# A nanobody against a CopG ribbon-helix-helix protein

The target is a ribbon-helix-helix protein containing a CopG domain, and the sequence used here may be only one domain of it.

Target sequence: MKTKSIRIPKDMMDAIELVEKEERIEESTARRKLIRIGFETYTGNLYKQGKITLREAARLLNLSQIETMNLFLDLGIKGNLDASDVLVSLDRFVTK

Starting nanobody: EVQLVESGGGLVQAGGSLRLSCVASGINVEFEAMAWYRQPPGNERDWVATIYRERIRYADSVKGRFTVSRDNAKNTLYLQMNSLEPEDTATYYCWDRWLEIWGQGTLVTVSS

Predicted complex (target, then binder):
Amino acid sequence: MKTKSIRIPKDMMDAIELVEKEERIEESTARRKLIRIGFETYTGNLYKQGKITLREAARLLNLSQIETMNLFLDLGIKGNLDASDVLVSLDRFVTK
Amino acid sequence: EVQLVESGGGLVQAGGSLRLSCVASGINVEFEAMAWYRQPPGNERDWVATIYRERIRYADSVKGRFTVSRDNAKNTLYLQMNSLEPEDTATYYCWDRWLEIWGQGTLVTVSS
């Protein structure tokens, strides 16, 4: 684990404090959680833009391809699904 | 420190039921994206179910037999397992997606 110091704007510090208070968790926990949530959103946008594949996104997020697809569908990212990604999902519906 | 502690595993006969618990500390399960996974003996870890707010998704192999729920007052995530089959034999893990934290696991053995 590596400690790093960064300067954080006031509005971002306010967002971290909101999560701290709302969820009654430590600041470090709130920071880690917000960073991960941001990473999921960022990765989803890369996929939406066609800059990475579903397989690449799954590796970055440390999720299975199915979990990654479900995450992106929940985020409203549908237009860039590869046909093979859709066929894997449909096959599970059909062969269930 | 964030911790997830699973319990409720044991030996059960096929067709039986078990309820697993995952008690959390350092986080609030109400606000988290959480999941159940299982690792059958000698095999890789398999996704079982995911819960975030009101959205619950299940793996096809457990749909209709397993139910995920939360008790926010006890800060606990549950996995109700019904109609258990020998293929459900595994160590079951609770996982927080955003913090990437695993519990220690609880062993479920389903005998015929």

The site is mostly helical and rich in charge. At one edge lie the target's Glu23, Arg24 and Ile25. A central stretch presents Thr29, Arg32, Lys33, Arg36, Ile37 and Glu40, and a further patch holds Leu63, Glu67, Asn70 and Asp74. The nanobody sets CDR1 at the edge, CDR3 mainly on the central stretch, and CDR2 and two framework residues on the further patch.

Every structure and effect described here is computed, not measured. Each step mutates the parent, the best nanobody so far, and is judged against it.

## The CDR2 and CDR3 contacts

Step 1 is R55Y+R57K+L99M, which the model says weakens the interface. In the parent, binder Arg57 lies against target Asn70 and forms a salt bridge with Asp74, while binder Leu99 nestles among target Thr29, Arg32 and Lys33. The variant docks differently. Its Tyr55 hydrogen bonds to target Asp74 and the backbone of Asn70, but its Lys57 only grazes target Phe93, and its Met99 finds no lasting partner. The loss cannot be assigned to any one mutation.

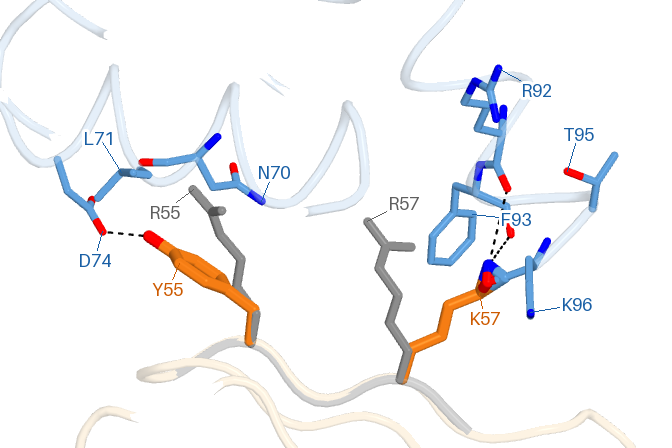
R55Y and R57K near target Asn70, Asp74 and Phe93, with the parent laid onto the variant's pose, old side chains in gray, new ones in orange and target residues in blue. In every panel, a dashed line is a polar contact in that particular model; the discussion ignores those that don't recur across predictions.

Step 2 is G26A+R57Y+L99F, and the computed verdict is strongly detrimental. The variant cannot be placed reliably on the target. Binder Gly26 is peripheral in the parent, so the replacement of the well-engaged Arg57 and Leu99 is the likelier cause, though the three changes are not separated.

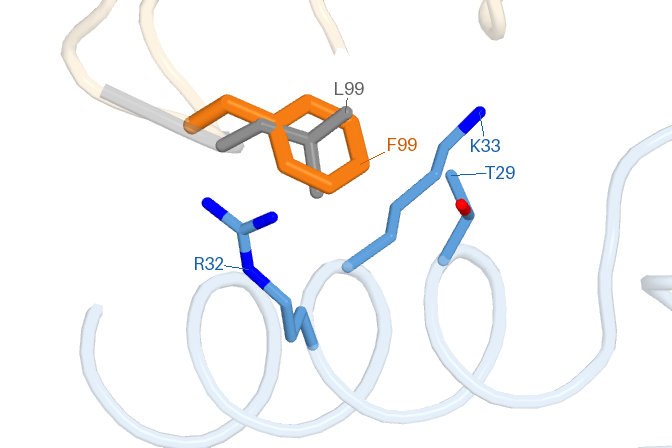
L99F with target Thr29, Arg32 and Lys33.

Step 3, W98E, would seem to leave predicted affinity far lower. Binder Trp98 rests on target Lys33, Arg36 and Ile37 and hydrogen bonds to Glu40. With glutamate, no dependable complex emerges. An acid might look suited to two basic neighbors, but their long hydrocarbon stems, together with the isoleucine, probably favor a ring, and target Glu40 may repel the new charge.

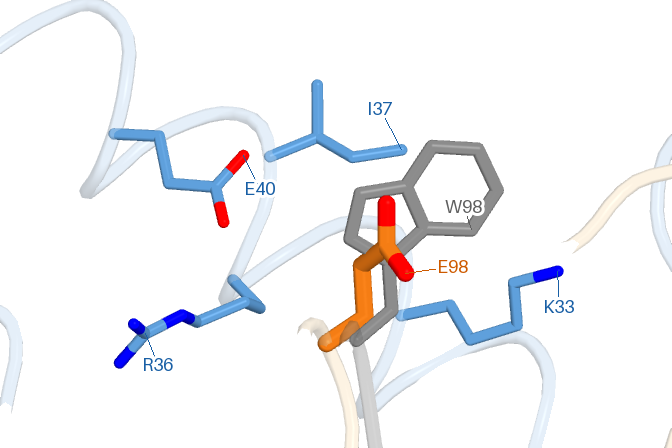
W98E with target Lys33, Arg36, Ile37 and Glu40.

Step 4 is W98Y, which strengthens the modelled interface. Binder Tyr98 still covers target Lys33, Arg36 and Ile37, although the hydrogen bond to Glu40 goes. Elsewhere, framework Trp47 gains contact with target Ile66. The hydrogen bond appears dispensable, and the smaller ring may let the nanobody settle more snugly. W98Y is carried forward.

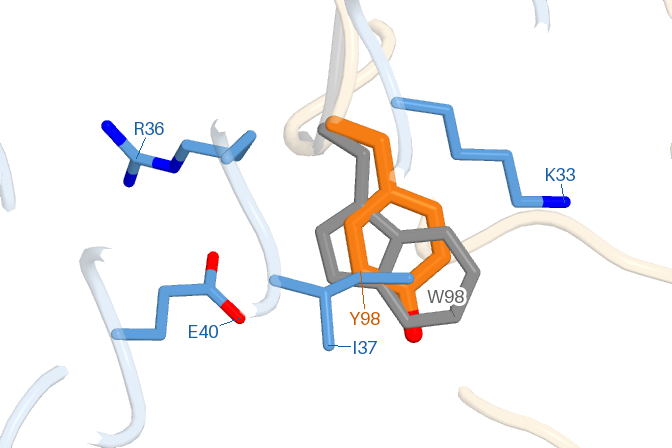
W98Y with target Lys33, Arg36, Ile37 and Glu40.

## Two isoleucines at the rim

Step 5, I101L, is predicted to be of little consequence. Binder Ile101 only brushes target Arg32, and leucine makes no persistent contact. Binder Arg55 also slips off target Asp74, at no evident cost. The parent keeps its isoleucine.

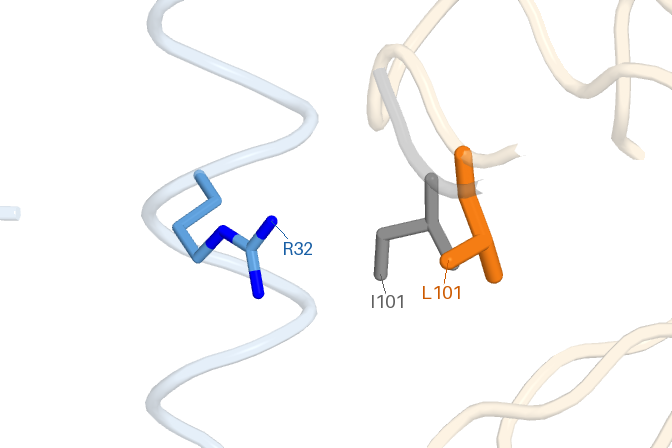
I101L with target Arg32.

Step 6, I27K, appears to lower the expected affinity sharply. Binder Ile27 merely skims target Ile25 and Thr29, and lysine is just as loosely associated with Glu23 and Arg24. Yet the nanobody shifts, and its CDR1 loses three contacts: Asn28 and Phe31 let go of target Glu23, and binder Glu32 stops packing against target Lys33. The isoleucine may therefore support the shape of its own loop, a role that its slight contact with the target would not reveal.

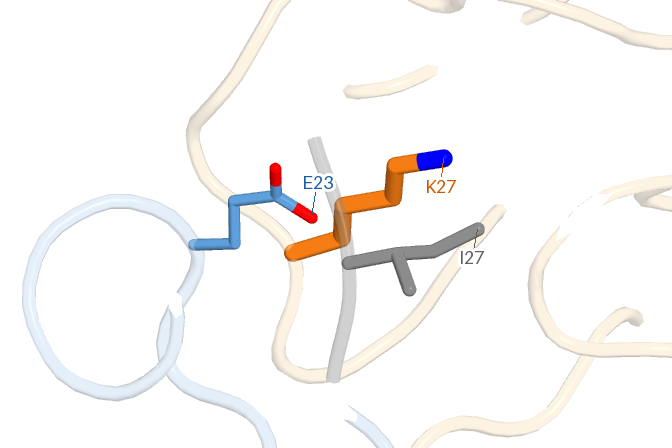
I27K near target Glu23, with the parent laid onto the variant's pose.

## The salt bridges

Step 7 is R97F, and by the model's account it greatly weakens the interface. Binder Arg97 pairs with target Glu40, leans on Leu63 and makes a backbone hydrogen bond to Arg36, despite their like charges. The phenylalanine variant has no trustworthy placement. A ring could in principle cover a leucine, but it offers nothing to a carboxylate, which plausibly accounts for the result.

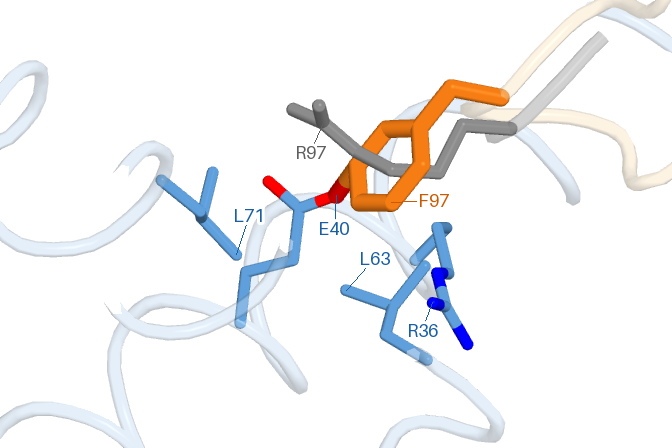
R97F with target Arg36, Glu40, Leu63 and Leu71.

Step 8, R57W, is computed to be highly detrimental. Binder Arg57 hydrogen bonds to target Asn70 and bridges to Asp74. Tryptophan lies against both residues but makes neither polar bond. Bulk alone seems a poor substitute on a surface made of an amide and an acid.

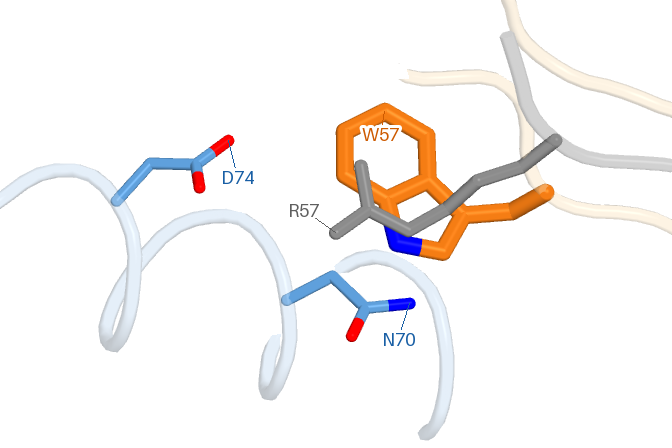
R57W with target Asn70 and Asp74.

Step 9, E32Q, would seem to raise predicted affinity. Binder Glu32 forms a salt bridge with target Lys33, but it also sits near the negative charge of target Glu23. Glutamine keeps the packing against the lysine and hydrogen bonds to it without carrying a charge. Relief of repulsion probably outweighs the lost ion pair, even as binder Asn28 loses its bond to the target Glu23 backbone and binder Arg55 leaves target Asp74. E32Q joins W98Y in the parent.

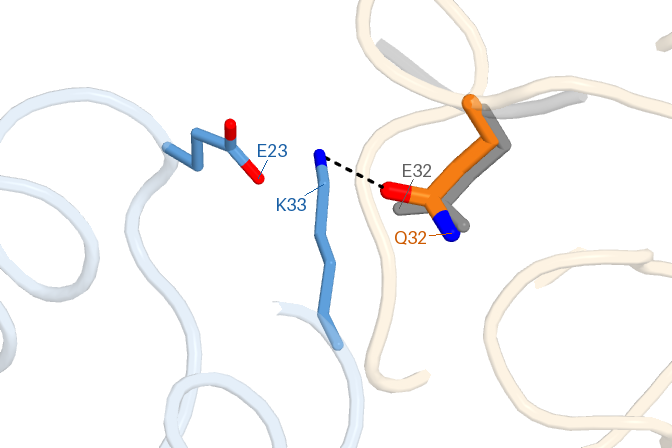
E32Q with target Glu23 and Lys33.

## CDR1 and the edge of the site

Step 10 is F31Y, which the model says leaves the interface about as strong as before. Either ring rests on target Glu23, and the backbone hydrogen bond to target Lys33 persists. The added hydroxyl finds no partner, and the parent retains Phe31.

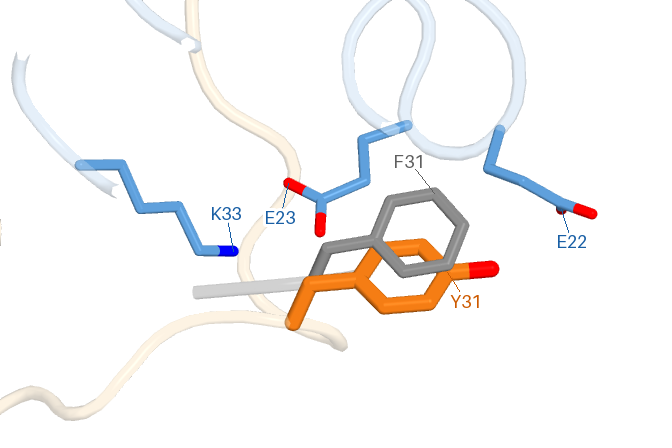
F31Y with target Glu22, Glu23 and Lys33.

Step 11 is N28R+M34L+Y52T, and the predicted verdict is beneficial. The local contacts do not explain it. Binder Asn28 has only glancing contacts, and arginine brings a like charge close to target Arg24. Binder position 34 has no regular contact before or after, and Thr52 gives up the tyrosine's packing against target Asp74. Binder Arg97 does regain its backbone hydrogen bond to target Arg36, which hints at an indirect adjustment. All three mutations enter the parent, with none individually credited.

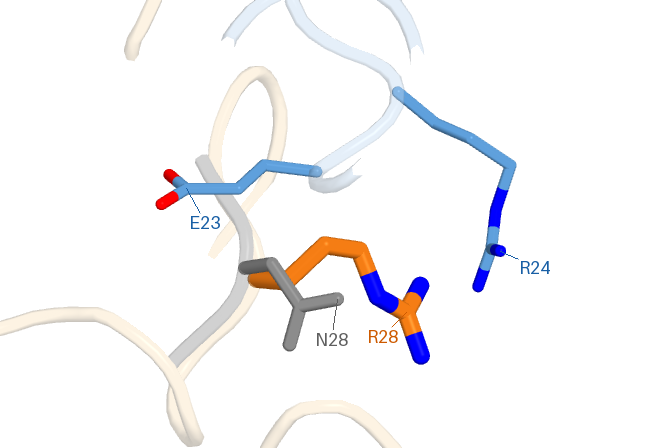
N28R with target Glu23 and Arg24.

## CDR3 and its neighboring loops

Step 12, R28K+R57N+Y98H, appears to leave computed affinity lower. Binder Lys28 now touches target Arg24, still charge against like charge. Binder Asn57 keeps contact with target Asn70 but lacks the bridge to Asp74, and binder His98 covers target Lys33 and Ile37 but no longer Arg36. Either of these smaller side chains could be responsible, since each leaves a former partner unattended.

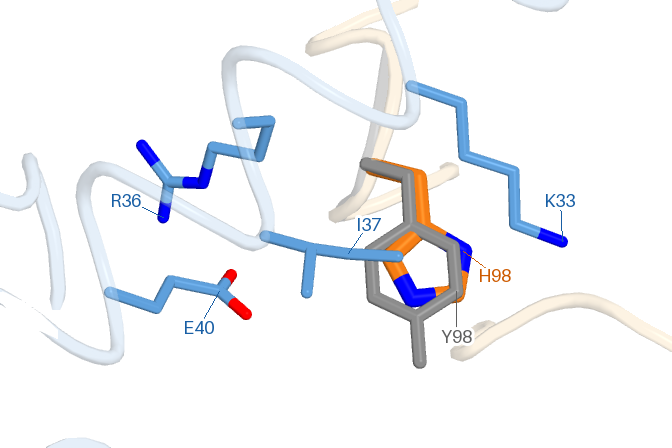
Y98H with target Lys33, Arg36, Ile37 and Glu40.

Step 13 is I27V+L99N+I101G, which weakens the modelled interface. Binder Val27 skims the same residues as isoleucine, and Gly101 loses a marginal contact. The larger change is at binder position 99: leucine fits against target Thr29, Arg32 and Lys33, with a backbone hydrogen bond to Arg32, whereas asparagine scarcely reaches the first two. The backbone bond from binder Arg97 to target Arg36 also goes. Lost nonpolar packing is a reasonable, though unisolated, explanation.

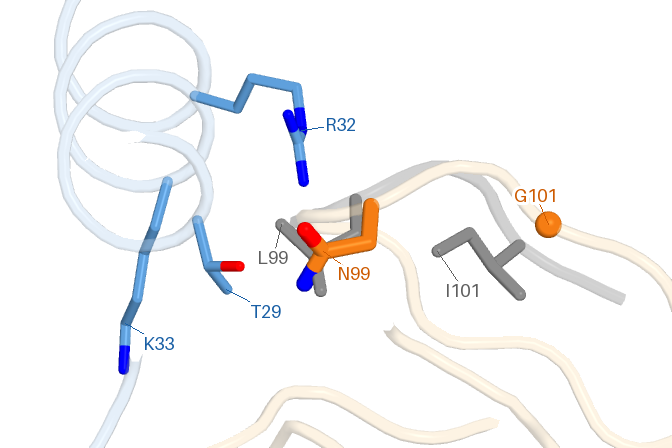
L99N and I101G with target Thr29, Arg32 and Lys33.

Step 14, R97N, receives a strongly detrimental prediction. Binder Asn97 keeps the backbone bond to target Arg36 and hydrogen bonds to both Arg36 and Glu40. However, the salt bridge is gone, and target Leu63 loses contact with both this residue and binder Trp95. Neutral hydrogen bonds apparently cannot replace arginine's combination of charge and long aliphatic stem.

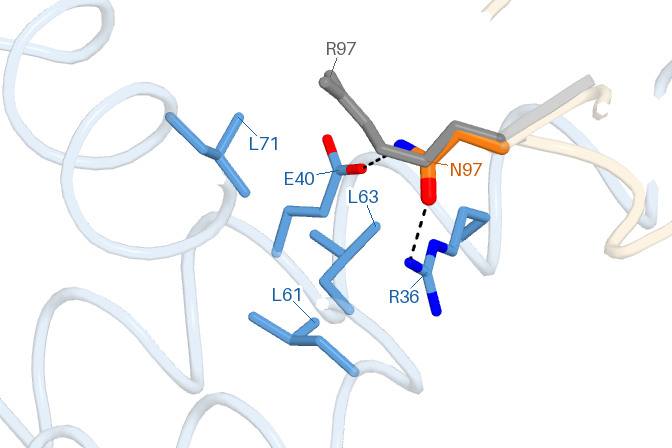
R97N with target Arg36, Glu40 and Leu63.

Step 15, R28S+F31Y+I101V, would seem to leave expected affinity about where it is. Binder Ser28 removes the charge beside target Arg24 and hydrogen bonds to the backbone of Glu23. Binder Tyr31 now bonds to target Glu22, while binder Val101 brushes target Arg32 as isoleucine does. The new bonds bring no clear gain, perhaps because at the rim they only replace bonds to water. The parent stands.

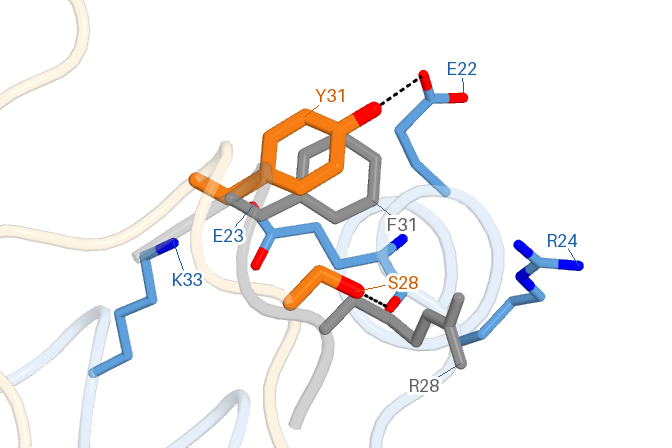
F31Y and R28S with target Glu22, Glu23, Arg24 and Lys33.

Step 16 is I27N+R97N+L99E, which the model says severely weakens the interface. The complex is too uncertain for new contacts to be read. R97N is already costly alone, and here it comes with polar replacements for binder Ile27 and for Leu99, which packs against the target's central stretch. Whether those two add to the damage is unresolved.

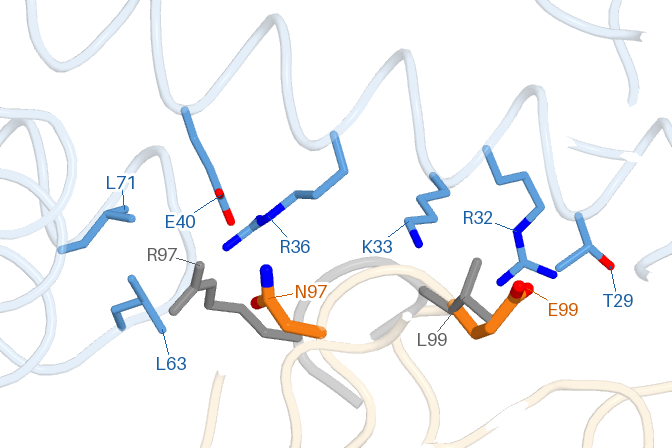
R97N and L99E near target Arg32, Lys33, Glu40 and Leu63, with the variant laid onto the parent's pose.

Step 17 is F31R+R97D+I101Q, with a computed verdict of strongly detrimental. Again no credible docking appears. In the parent's arrangement, binder Asp97 would face target Glu40 with repulsion in place of attraction, making it the leading suspect. The ring that binder Phe31 lays on target Glu23 is removed too, as is the peripheral binder Ile101, so the cause may be shared.

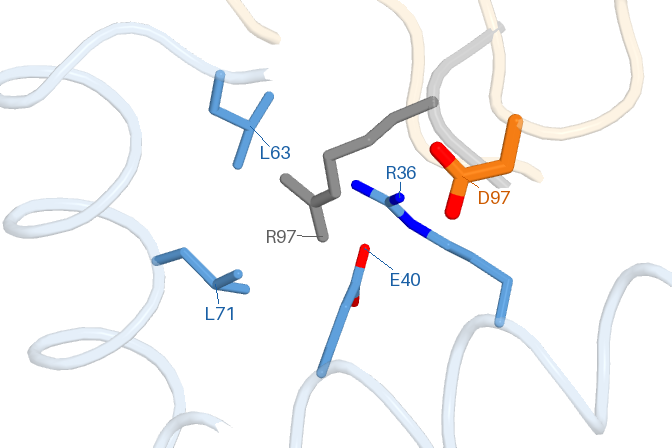
R97D near target Arg36, Glu40 and Leu63, with the variant laid onto the parent's pose.

## Around the target's Asp74

Step 18, E54R+R57Y+E100Q, appears to leave predicted affinity roughly unchanged. Binder Tyr57 gives up the salt bridge but lies against target Asn70 and Asp74, hydrogen bonding to the backbone of the first and to the second. Binder Arg54 and Thr52 add hydrogen bonds to that aspartate, the arginine through the target backbone. Meanwhile, binder Gln100 trades a salt bridge with target Arg36 for a hydrogen bond to Asn62, and binder Arg97 loses its backbone bond to target Arg36. Gains and losses may cancel, and the parent is kept.

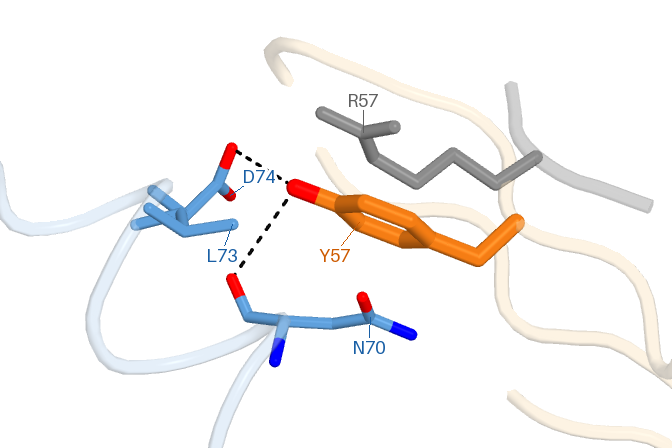
R57Y with target Asn70, Leu73 and Asp74.

## The whole interface

The best design is the one from step 11, carrying N28R+E32Q+M34L+Y52T+W98Y. It is predicted to bind far better than the starting nanobody, and its interface is modelled with confidence.

Final nanobody: EVQLVESGGGLVQAGGSLRLSCVASGIRVEFQALAWYRQPPGNERDWVATITRERIRYADSVKGRFTVSRDNAKNTLYLQMNSLEPEDTATYYCWDRYLEIWGQGTLVTVSS

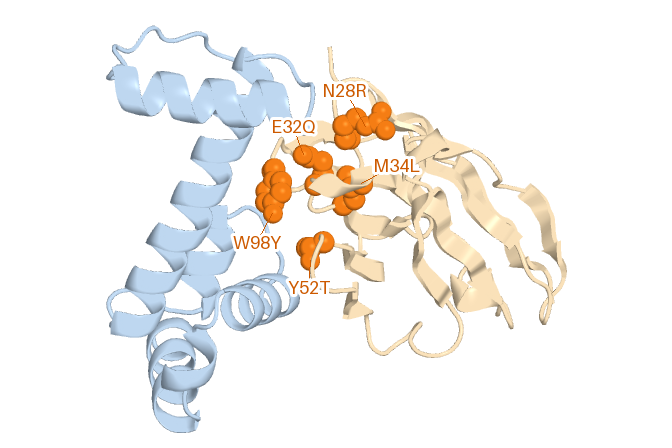
The final complex, with the target in pale blue, the nanobody in pale orange and side chains that differ from the start as orange spheres.

The predictions favor a binder anchored by CDR3. Its position 97 calls for arginine, which reaches both target Glu40 and Leu63; phenylalanine and asparagine each fare far worse, as does a variant containing aspartate. Binder position 98 suits an aromatic ring across target Lys33, Arg36 and Ile37, with tyrosine preferred to tryptophan and glutamate strongly disfavored. Leucine is the safest choice at binder position 99, although its replacements appear only alongside other mutations. Binder Tyr37, Trp47 and Trp95 contact the target from Leu63 to Glu67 and remain untested.

In CDR1, the predictions favor neutral glutamine over glutamate at 32, between the target's Lys33 and Glu23, and nonpolar isoleucine over lysine at 27. In CDR2, position 57 seems to need a polar bond to target Asp74, supplied by arginine or, with accompanying mutations, by tyrosine. There is more latitude at the binder's rim, where 31 accepts phenylalanine or tyrosine and 101 accepts similar aliphatic residues. The main thing to avoid is stripping nonpolar packing from CDR3: charged as this site is, the modelled designs do best when they cover its hydrocarbon surfaces as well as pairing with target Glu40 and Asp74.